Swapping residues in a minibinder against a Klebsiella regulator

The target is a putative HTH-type transcriptional regulator from Klebsiella, possibly just one domain of it. Its binding site spans several strands and the neighboring helices and loops, mixing nonpolar side chains with acidic and basic ones.

Target sequence: MNVKEFKRSKLYVNVYNQLKEMIFKGIYPEGHKLPSEPELARLLNVSRVTLRQSLALLQEDGVIESRHGSGNIVLKRGSDGKMLLDRLACPLDKCLAGGYARREIESETFPGDRFACEIFERDIPVSISVIRKFYQGEICVAFCYTSLPPDLAELNSAVINDPEKLADFIENQCYQLAQASHLEFKVTAQTDTLRLAGVASPDKKYMLITEKVMNAMGKVMLFNKYYIPTQKMVLKINLTSKHE

Starting binder, 69 residues: SKIFEIVTSQLSDEVKKKMLKYLVKMDDDDDDDDENSVEKIEKTKEALILILKNNPEYADEIMKALKLL

In silico complex, binder last:
């Protein structure tokens, strides 16, 4: 690989990351067209070849879609597993094939326990436990347990006591505040808990996704356990080389 | 387990929802060992006792369920 080829590979990865960030921040809102390829190339001061490589990766991510005669459209944040794993986003938007049509949510405040203290790596006098169940038609296709610490500034009583605001925080707003997340994936067998939850799995196997969402200070903001039937799992990631 | 199914079939939807919150915390997802039936019964008892302590309005149904265990 010569110096020019090395520089081009770094450049289109950088442009891809820039465009992803701009879309995530809402500079190009969902449902809207990106500027044309010549305009974007000029705005970003890159060749059209470099830009096309970057746009191709964004299209593979499900962030944009090329539509005949309409150019590149920024896609709505999907609930059908189109989003790739490397996004700071709800695991269901990244991993649940077919998405979901509705969600049930229940929350309850508990005294802190060893589980909460280990997760948040500090004394937690009170934790908020949230259960969400996700449905395709009448079939429950995902089950999530969320643990929240009591002292997040964004979790005031108005949010905690409104199921839709609480769900929106867990599924959307926390990722806008997050710097990073840690995900672990493990295949698990059906437990009494999963039987009680009623998550349908023909082979009685589930993907457990554990997620710690962390702020800019490196502190865990919330913890998720997602249980998804193995038949409903999709895992997609575009890996890029990091040349310097 | 069959005992778990018998017990939970007699509980209201409200108590079952509360059980989910306790049981999911008690599950050891880091261990591949199968839980024996004694451990499963003890987890179910513990969850019901914790619900009883915090929700006395469900005492009659929880006490009936505990007697089955």
């Amino acid at each position: 690989m010569n110096v020019k080829e090395f520089k081009r590979s770094k450049l289109y990865v950088n442009v891809y990351n820039q465009l992803k960030e701009m879309i995530f921040k809402g500079i190009y809102p969902e449902g809207h067209k990106l500027p044309s390829e010549p305009e974007l190339a000029r705005l970003l001061n890159v060749s059209r070849v470099t830009l096309r490589q970057s746009l191709a990766l964004l299209q593979e991510d499900g962030v944009i879609e090329s539509r005949h005669g309409s150019g590149n459209i920024v896609l709505k944040r999907g609930s059908d597993g189109k989003m790739l794993l490397d996004r700071l986003a709800c695991p269901l938007d990244k991993c649940l094939a077919g998405g979901y049509a509705r969600r049930e949510i229940e929350s309850e405040t508990f005294p802190g326990d060893r589980f909460a203290c280990e997760i948040f790596e500090r004394d937690i006098p009170v934790s908020i436990s949230v259960i969400r169940k996700f449905y395709q038609g009448e079939i429950c296709v995902a089950f999530c347990y969320t643990s929240l610490p009591p002292d997040l500034a964004e979790l005031n009583s108005a949010v905690i006591n409104d199921p839709e605001k609480l769900a929106d925080f867990i599924e959307n707003q926390c990722y806008q505040l997050a710097q990073a997340s840690h995900l672990e994936f493990k295949v698990t067998a059906q437990t009494d808990t999963l039987r009680l939850a009623g998550v349908a799995s023909p082979d009685k196997k589930y993907m457990l996704i554990t997620e710690k969402v962390m702020n800019a200070m490196g502190k865990v903001m919330l913890f998720n356990k997602y249980y998804i039937p193995t038949q409903k799992m999709v895992l997609k990631i575009n890996l890029t080389s990091k040349h310097e | 387990s069959k005992i778990f199914e018998i017990v939970t079939s007699q509980l209201s939807d409200e108590v079952k929802k509360k059980m989910l919150k306790y049981l999911v915390k008690m599950d050891d997802d880091d261990d591949d060992d199968d839980e024996n039936s004694v451990e499963k019964i003890e987890k179910t008892k513990e969850a019901l006792i914790l619900i009883l302590k915090n929700n006395p309005e469900y005492a009659d149904e929880i006490m009936k369920a505990l007697k089955l265990l």

The binder's second helix supplies most of the contacts, setting Leu20 against the target's Phe143, Thr193, Leu196 and Ala197. Its first helix also meets target Leu196, and an acidic loop reaches target Lys186 and Lys225. Each step makes swaps in the working design, meaning the best binder so far. All structures and outcomes here are model predictions, untested by experiment.

Step 1. What happens on changing leucine 23 to proline and lysine 40 to aspartate?

Result: Predicted affinity decreases sharply, and the swaps are dropped. Leu23 originally rests on target Thr193, while Lys40, in the third helix, grazes target Asp192. The variant cannot be placed reliably, but proline may distort the second helix, and aspartate may repel Asp192.

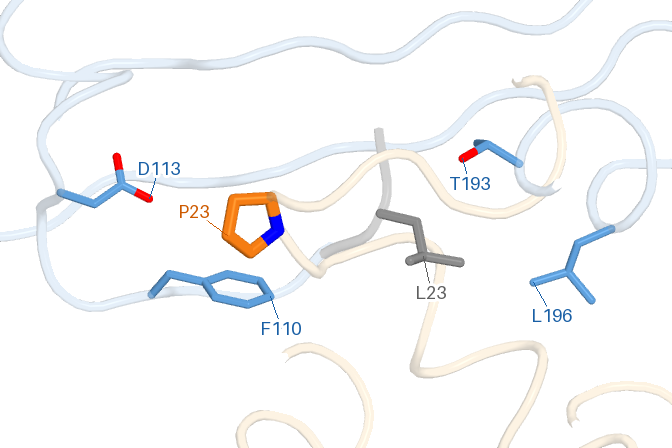
Leucine 23 to proline, overlaid on the earlier pose near target Thr193 and Leu196, with the old side chain gray, the new one orange and target residues blue. These views use one predicted model apiece and draw its polar contacts as dashes; only those that persist from model to model count as bonds in the text.

Step 2. How does the second helix respond to lysine 18 to threonine and tyrosine 22 to arginine?

Result: Computed binding goes far down, so the starting design stays. There, Lys18 forms a salt bridge with target Glu108 and Tyr22 lies against target Phe110. Giving up a charge pair and an aromatic contact could explain the loss, though the variant's own contacts are too uncertain to read.

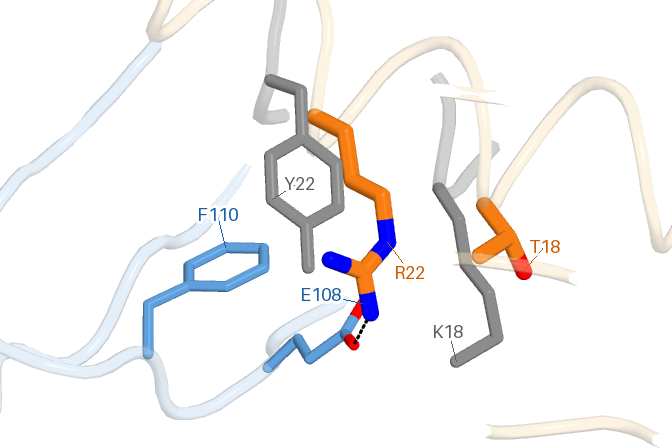
Tyrosine 22 to arginine and lysine 18 to threonine, beside target Glu108 and Phe110.

Step 3. What follows from valine 24 to alanine and lysine 25 to glutamate, at the end of that helix?

Result: The pair is predicted to diminish binding and is set aside. Ala24 keeps the backbone hydrogen bond to target Lys225 and still touches target Tyr145. Glu25, however, puts a negative charge beside target Asp113, where lysine makes a salt bridge, and loses contact with target Phe115. Charge reversal is the likelier cause.

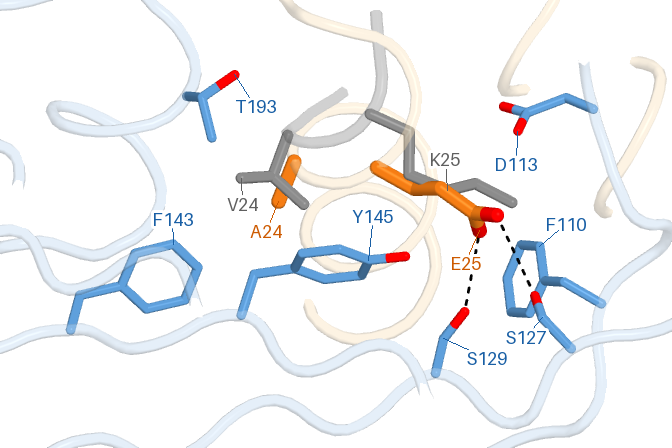
Lysine 25 to glutamate and valine 24 to alanine, with target Asp113, Phe143 and Tyr145.

Step 4. What is the effect of lysine 21 to methionine with lysine 40 to arginine?

Result: Predicted affinity increases, and both swaps enter the working design. Met21 gives up a salt bridge to target Glu108 but covers the same strand surface, including Phe110 and Ile131, and binder Leu20 now reaches Ile131 too. An uncharged chain may suit this partly nonpolar patch. Arg40 only brushes target Asp192, although its share cannot be separated.

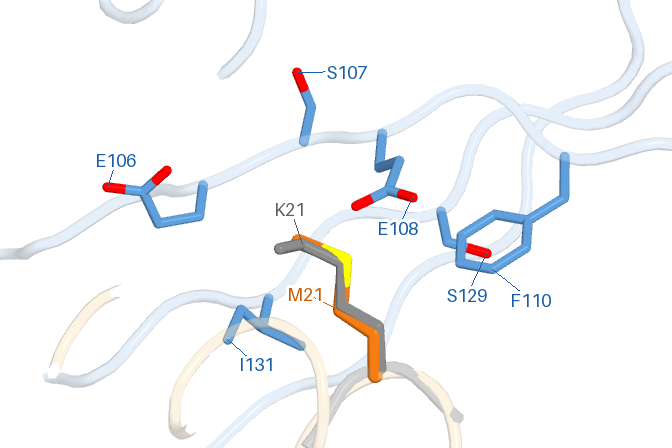
Lysine 21 to methionine among target Glu106, Glu108, Phe110 and Ile131.

Step 5. How do lysine 25 to arginine and arginine 40 to glutamine fare?

Result: Predicted binding is essentially unchanged, and neither is kept. Arg25 preserves the salt bridge to target Asp113 and adds hydrogen bonds to target Ser129 and Tyr145, while Gln40 leans on target Asp192. The extra contacts bring no net gain, suggesting that lysine already supplies what position 25 needs.

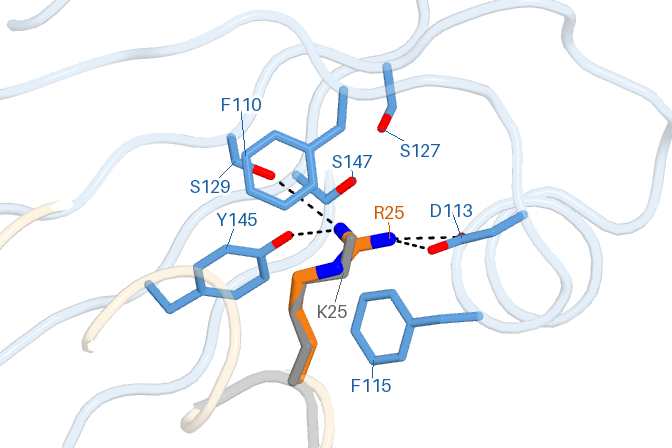
Lysine 25 to arginine near target Asp113, Ser129 and Tyr145.

Step 6. What comes of lysine 16 to aspartate and lysine 17 to arginine, early in the second helix?

Result: This variant is less likely to bind, by the model, and is discarded. Asp16 still touches target Leu196, and Arg17 retains the salt bridge to target Glu106 while reaching Ile131. The contacts do not explain the decline, though a short, charged aspartate may be a poor neighbor for leucine.

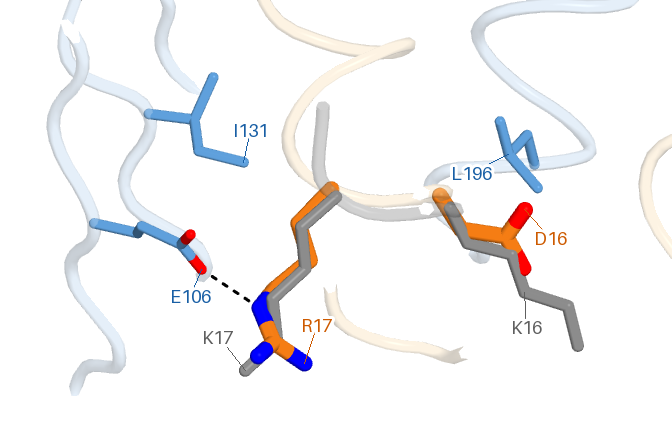
Lysine 17 to arginine and lysine 16 to aspartate, with target Glu106, Ile131 and Leu196.

Step 7. What happens with lysine 18 to phenylalanine and glutamate 46 to threonine?

Result: Computed binding goes up, and both swaps are carried forward. Phe18 trades the salt bridge with target Glu108 for packing against Glu108 and Phe110, while binder Lys17 shifts its salt bridge from target Glu106 to Glu108. Position 46, in the third helix, has no lasting target contact either way, so the new aromatic contact is the more plausible source.

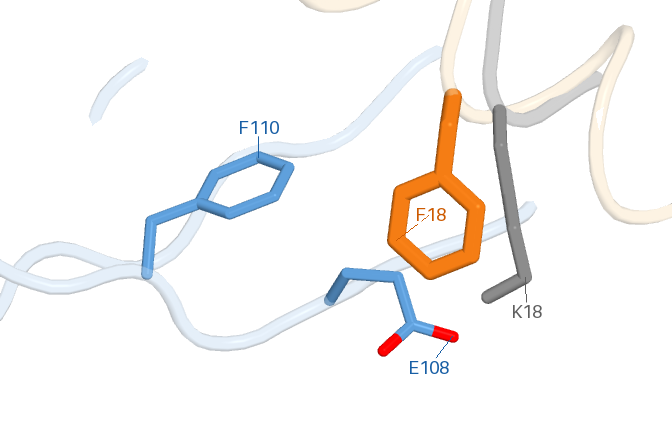
Lysine 18 to phenylalanine beside target Glu108 and Phe110.

Step 8. How does the binder take phenylalanine 4 to glutamine and arginine 40 to leucine?

Result: Predicted binding is reduced, so the working design stands. In the first helix, Gln4 hydrogen-bonds to target Asp192 but loses the ring's contact with target Leu196, and binder Thr8 leaves Leu196 as well. Leu40 cannot form the salt bridge that Arg40 by now makes with Asp192. Either loss could matter.

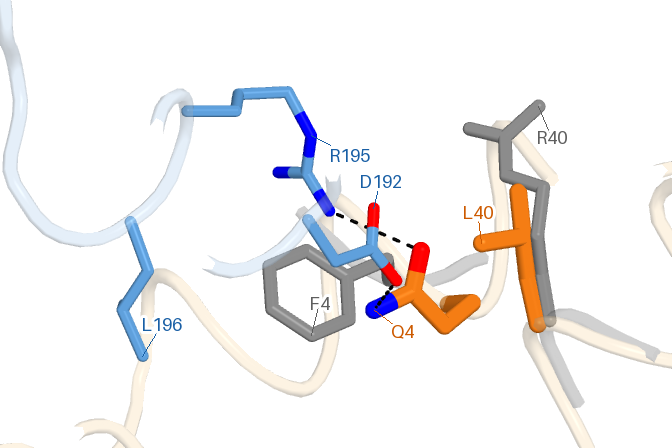
Phenylalanine 4 to glutamine and arginine 40 to leucine, near target Asp192, Arg195 and Leu196.

Step 9. What about methionine 19 to leucine in the second helix, with aspartate 29 to glycine in the loop?

Result: Predicted affinity stays about level, and the swaps are left behind. Leu19 sits more firmly on target Leu196. Gly29 loses aspartate's salt bridge to target Lys225 and hydrogen bond to Tyr227, but its backbone bonds to target Thr188. Gains and losses may cancel.

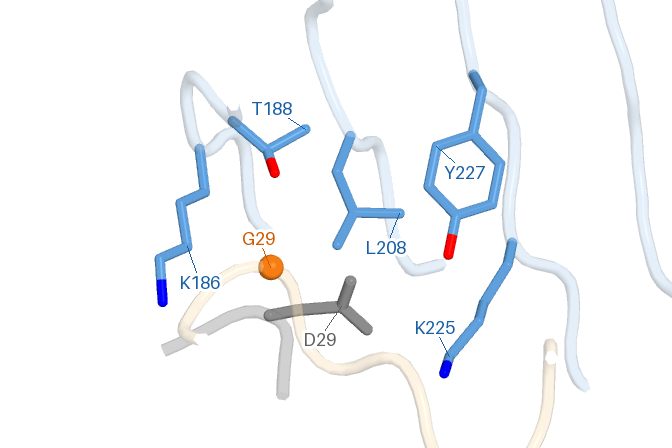
Aspartate 29 to glycine, with target Thr188, Lys225 and Tyr227.

Step 10. What do glutamate 5 to aspartate and aspartate 31 to glutamate do?

Result: Computed binding hardly moves, and the working design is retained. Both swaps alter length while keeping charge. Asp5, in the first helix, gains a salt bridge to target Arg195, whereas loop position 31 still has no stable partner. A new charge pair, perhaps exposed to water, need not bring a benefit.

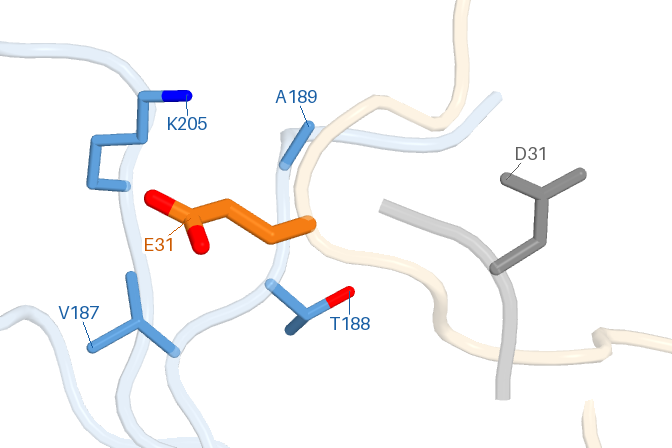
Aspartate 31 to glutamate near target Val187 and Lys205, with the old binder overlaid on the new pose.

Step 11. And if aspartate 31 to glutamate comes with glutamate 35 to methionine?

Result: Predicted binding is again about the same, and neither swap is adopted. Glu31 just grazes target Ala189, and binder Asp27 loses a hydrogen bond to target Thr191. Loop position 35 makes no steady contact before or after, so methionine apparently finds no target surface to cover.

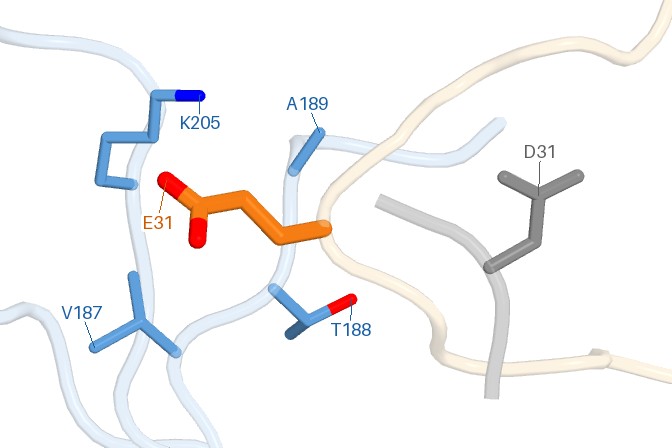
Aspartate 31 to glutamate near target Thr188 and Ala189, with the old binder overlaid on the new pose.

Step 12. What follows from phenylalanine 18 to valine and arginine 40 to isoleucine?

Result: Predicted affinity decreases, and the pair is rejected. Val18 still meets target Glu108 and Phe110, but with a smaller side chain, and binder Lys17 turns back to target Glu106. Ile40 forfeits the salt bridge to target Asp192. The missing ring, the missing charge or both may be responsible.

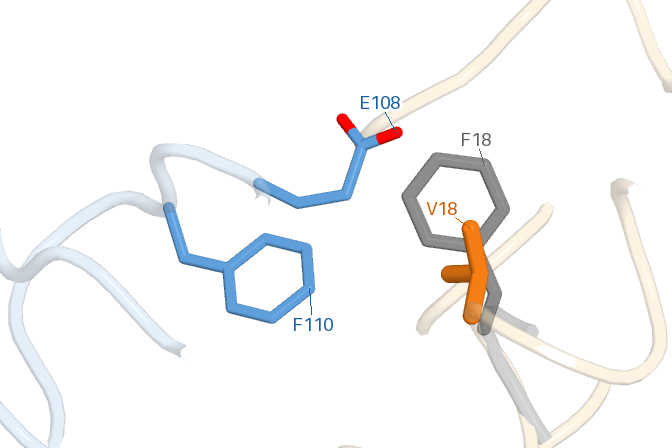
Phenylalanine 18 to valine beside target Glu108 and Phe110.

Step 13. How do leucine 20 to isoleucine, leucine 23 to isoleucine, lysine 25 to tyrosine and aspartate 29 to glutamate act together?

Result: They are predicted to diminish binding greatly, and none is kept. Ile20 loses target Ile131, and Ile23 scarcely reaches target Thr193. Tyr25 gives up the salt bridge to target Asp113, while Glu29 lets go of target Leu208, Lys225 and Tyr227. Isoleucine branches close to the backbone and may fit this helix poorly, but no single swap can be blamed.

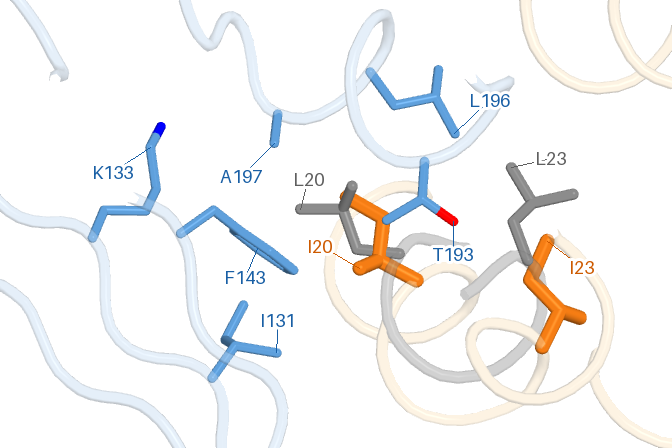
Leucines 20 and 23 to isoleucine, among target Ile131, Phe143, Thr193 and Leu196.

Step 14. What is the effect of leucine 23 to isoleucine with arginine 40 to glutamine?

Result: Computed binding goes down, leaving the working design in place. Ile23 touches target Asp192 as well as Thr193, but Gln40 lacks the salt bridge to Asp192. Binder Thr8 and Val24 also lose target Leu196 and Phe143, respectively. Since Gln40 is tolerated in step 5, isoleucine may be at fault, though the surrounding sequence differs.

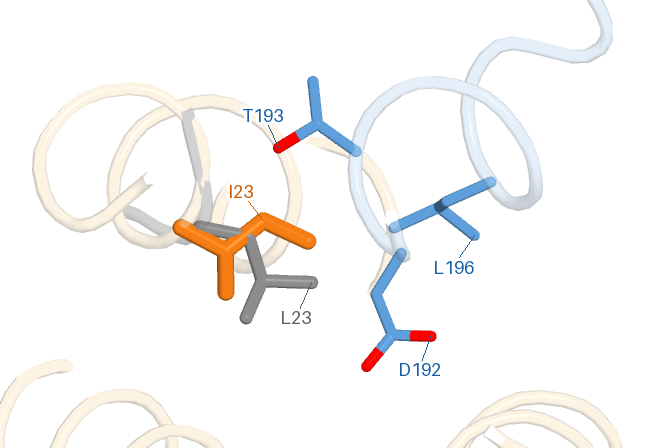
Leucine 23 to isoleucine near target Asp192, Thr193 and Leu196.

Step 15. What comes of combining glutamate 5 to aspartate, aspartate 28 to asparagine, aspartate 31 to glutamate and valine 38 to glutamate?

Result: Predicted binding is improved, and all four join the working design. None of these positions has a steady target contact beforehand. Now Asp5 pairs with target Arg195, and Glu31 rests on target Val187 with a backbone hydrogen bond to Lys205. Those two swaps are neutral in step 10, so Asn28 or Glu38 probably contributes. The contacts leave it unclear how: Asn28 only skims target Lys186, and Glu38, in the third helix, has no target partner.

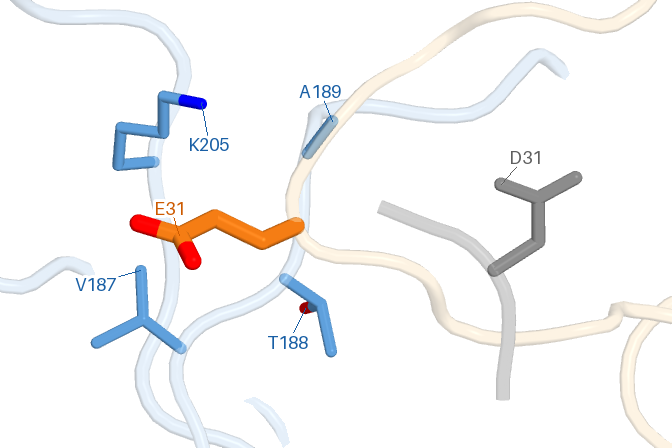
Aspartate 31 to glutamate by target Val187, Ala189 and Lys205, with the old binder overlaid on the new pose.

Step 16. How does the design respond to lysine 16 to leucine and lysine 17 to phenylalanine?

Result: By the model it is far less likely to bind, and both lysines stay. Leu16 keeps the contact with target Leu196. Phe17 spreads over target Glu104, Ile105, Glu106, Ile131 and Lys133 but loses the salt bridge to Glu108. This acidic strand seems to prefer a positive partner to a broad ring.

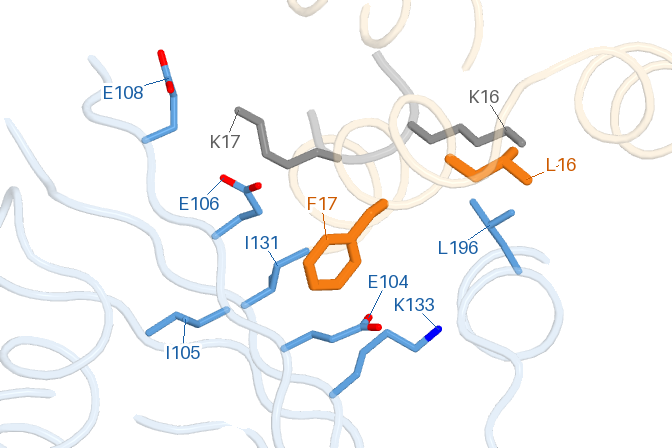
Lysine 17 to phenylalanine and lysine 16 to leucine, with target Glu106, Glu108, Ile131 and Leu196.

Step 17. What happens with phenylalanine 4 to methionine, aspartate 5 to asparagine, leucine 23 to serine and lysine 25 to tyrosine?

Result: Predicted affinity decreases steeply, and the swaps are dropped. Met4 loses target Leu196, and Asn5 holds target Arg195 by a hydrogen bond in place of a salt bridge. Ser23 moves from target Thr193 to Asp113 and Phe115, while Tyr25 leaves those two for target Leu196. This exchange of sides suggests that the second helix sits quite differently.

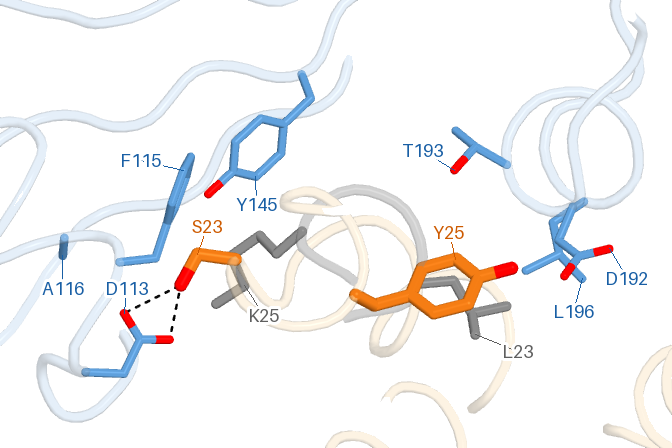
Lysine 25 to tyrosine and leucine 23 to serine, with target Asp113, Phe115, Thr193 and Leu196.

The best design overall comes from step 15 and includes the swaps of steps 4 and 7. Its predicted binding is greatly improved over the start.

Final sequence: SKIFDIVTSQLSDEVKKFMLMYLVKMDNDDEDDDENSEERIEKTKTALILILKNNPEYADEIMKALKLL

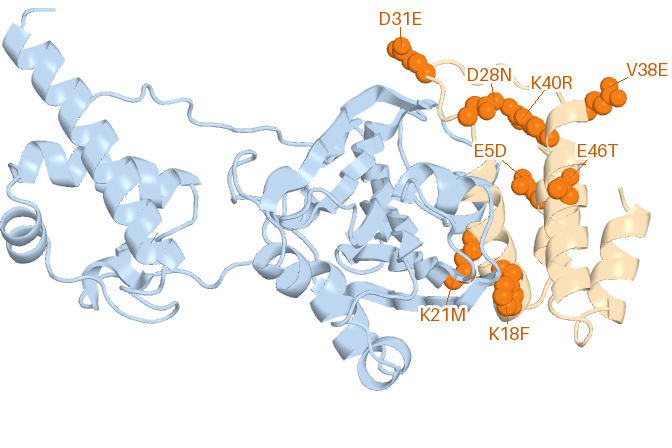
The final complex, with the target pale blue, the binder pale orange and side chains that differ from the start as orange spheres.

Against this target, the predictions favor a helix with a broad nonpolar face. Binder Leu20 and Leu23 cover the region around target Thr193, Val24 meets target Phe143 and Tyr145, and Met21 joins the aromatic Phe18 and Tyr22 around target Phe110. From the first helix, Phe4 covers target Leu196.

Around that face, they favor complementary charges: positive side chains at binder positions 17 and 25 for target Glu108 and Asp113. Binder Asp5 and Asp29 pair with target Arg195 and Lys225, though these pairs seem less decisive. Binder Arg40 is retained but has no steady contact in the final complex.

Because swaps always come in groups, the cautions are inferences. The predictions argue against proline, serine or isoleucine at binder position 23, smaller replacements for the rings at 4 and 18, and loss of the positive charge at 16, 17 or 25.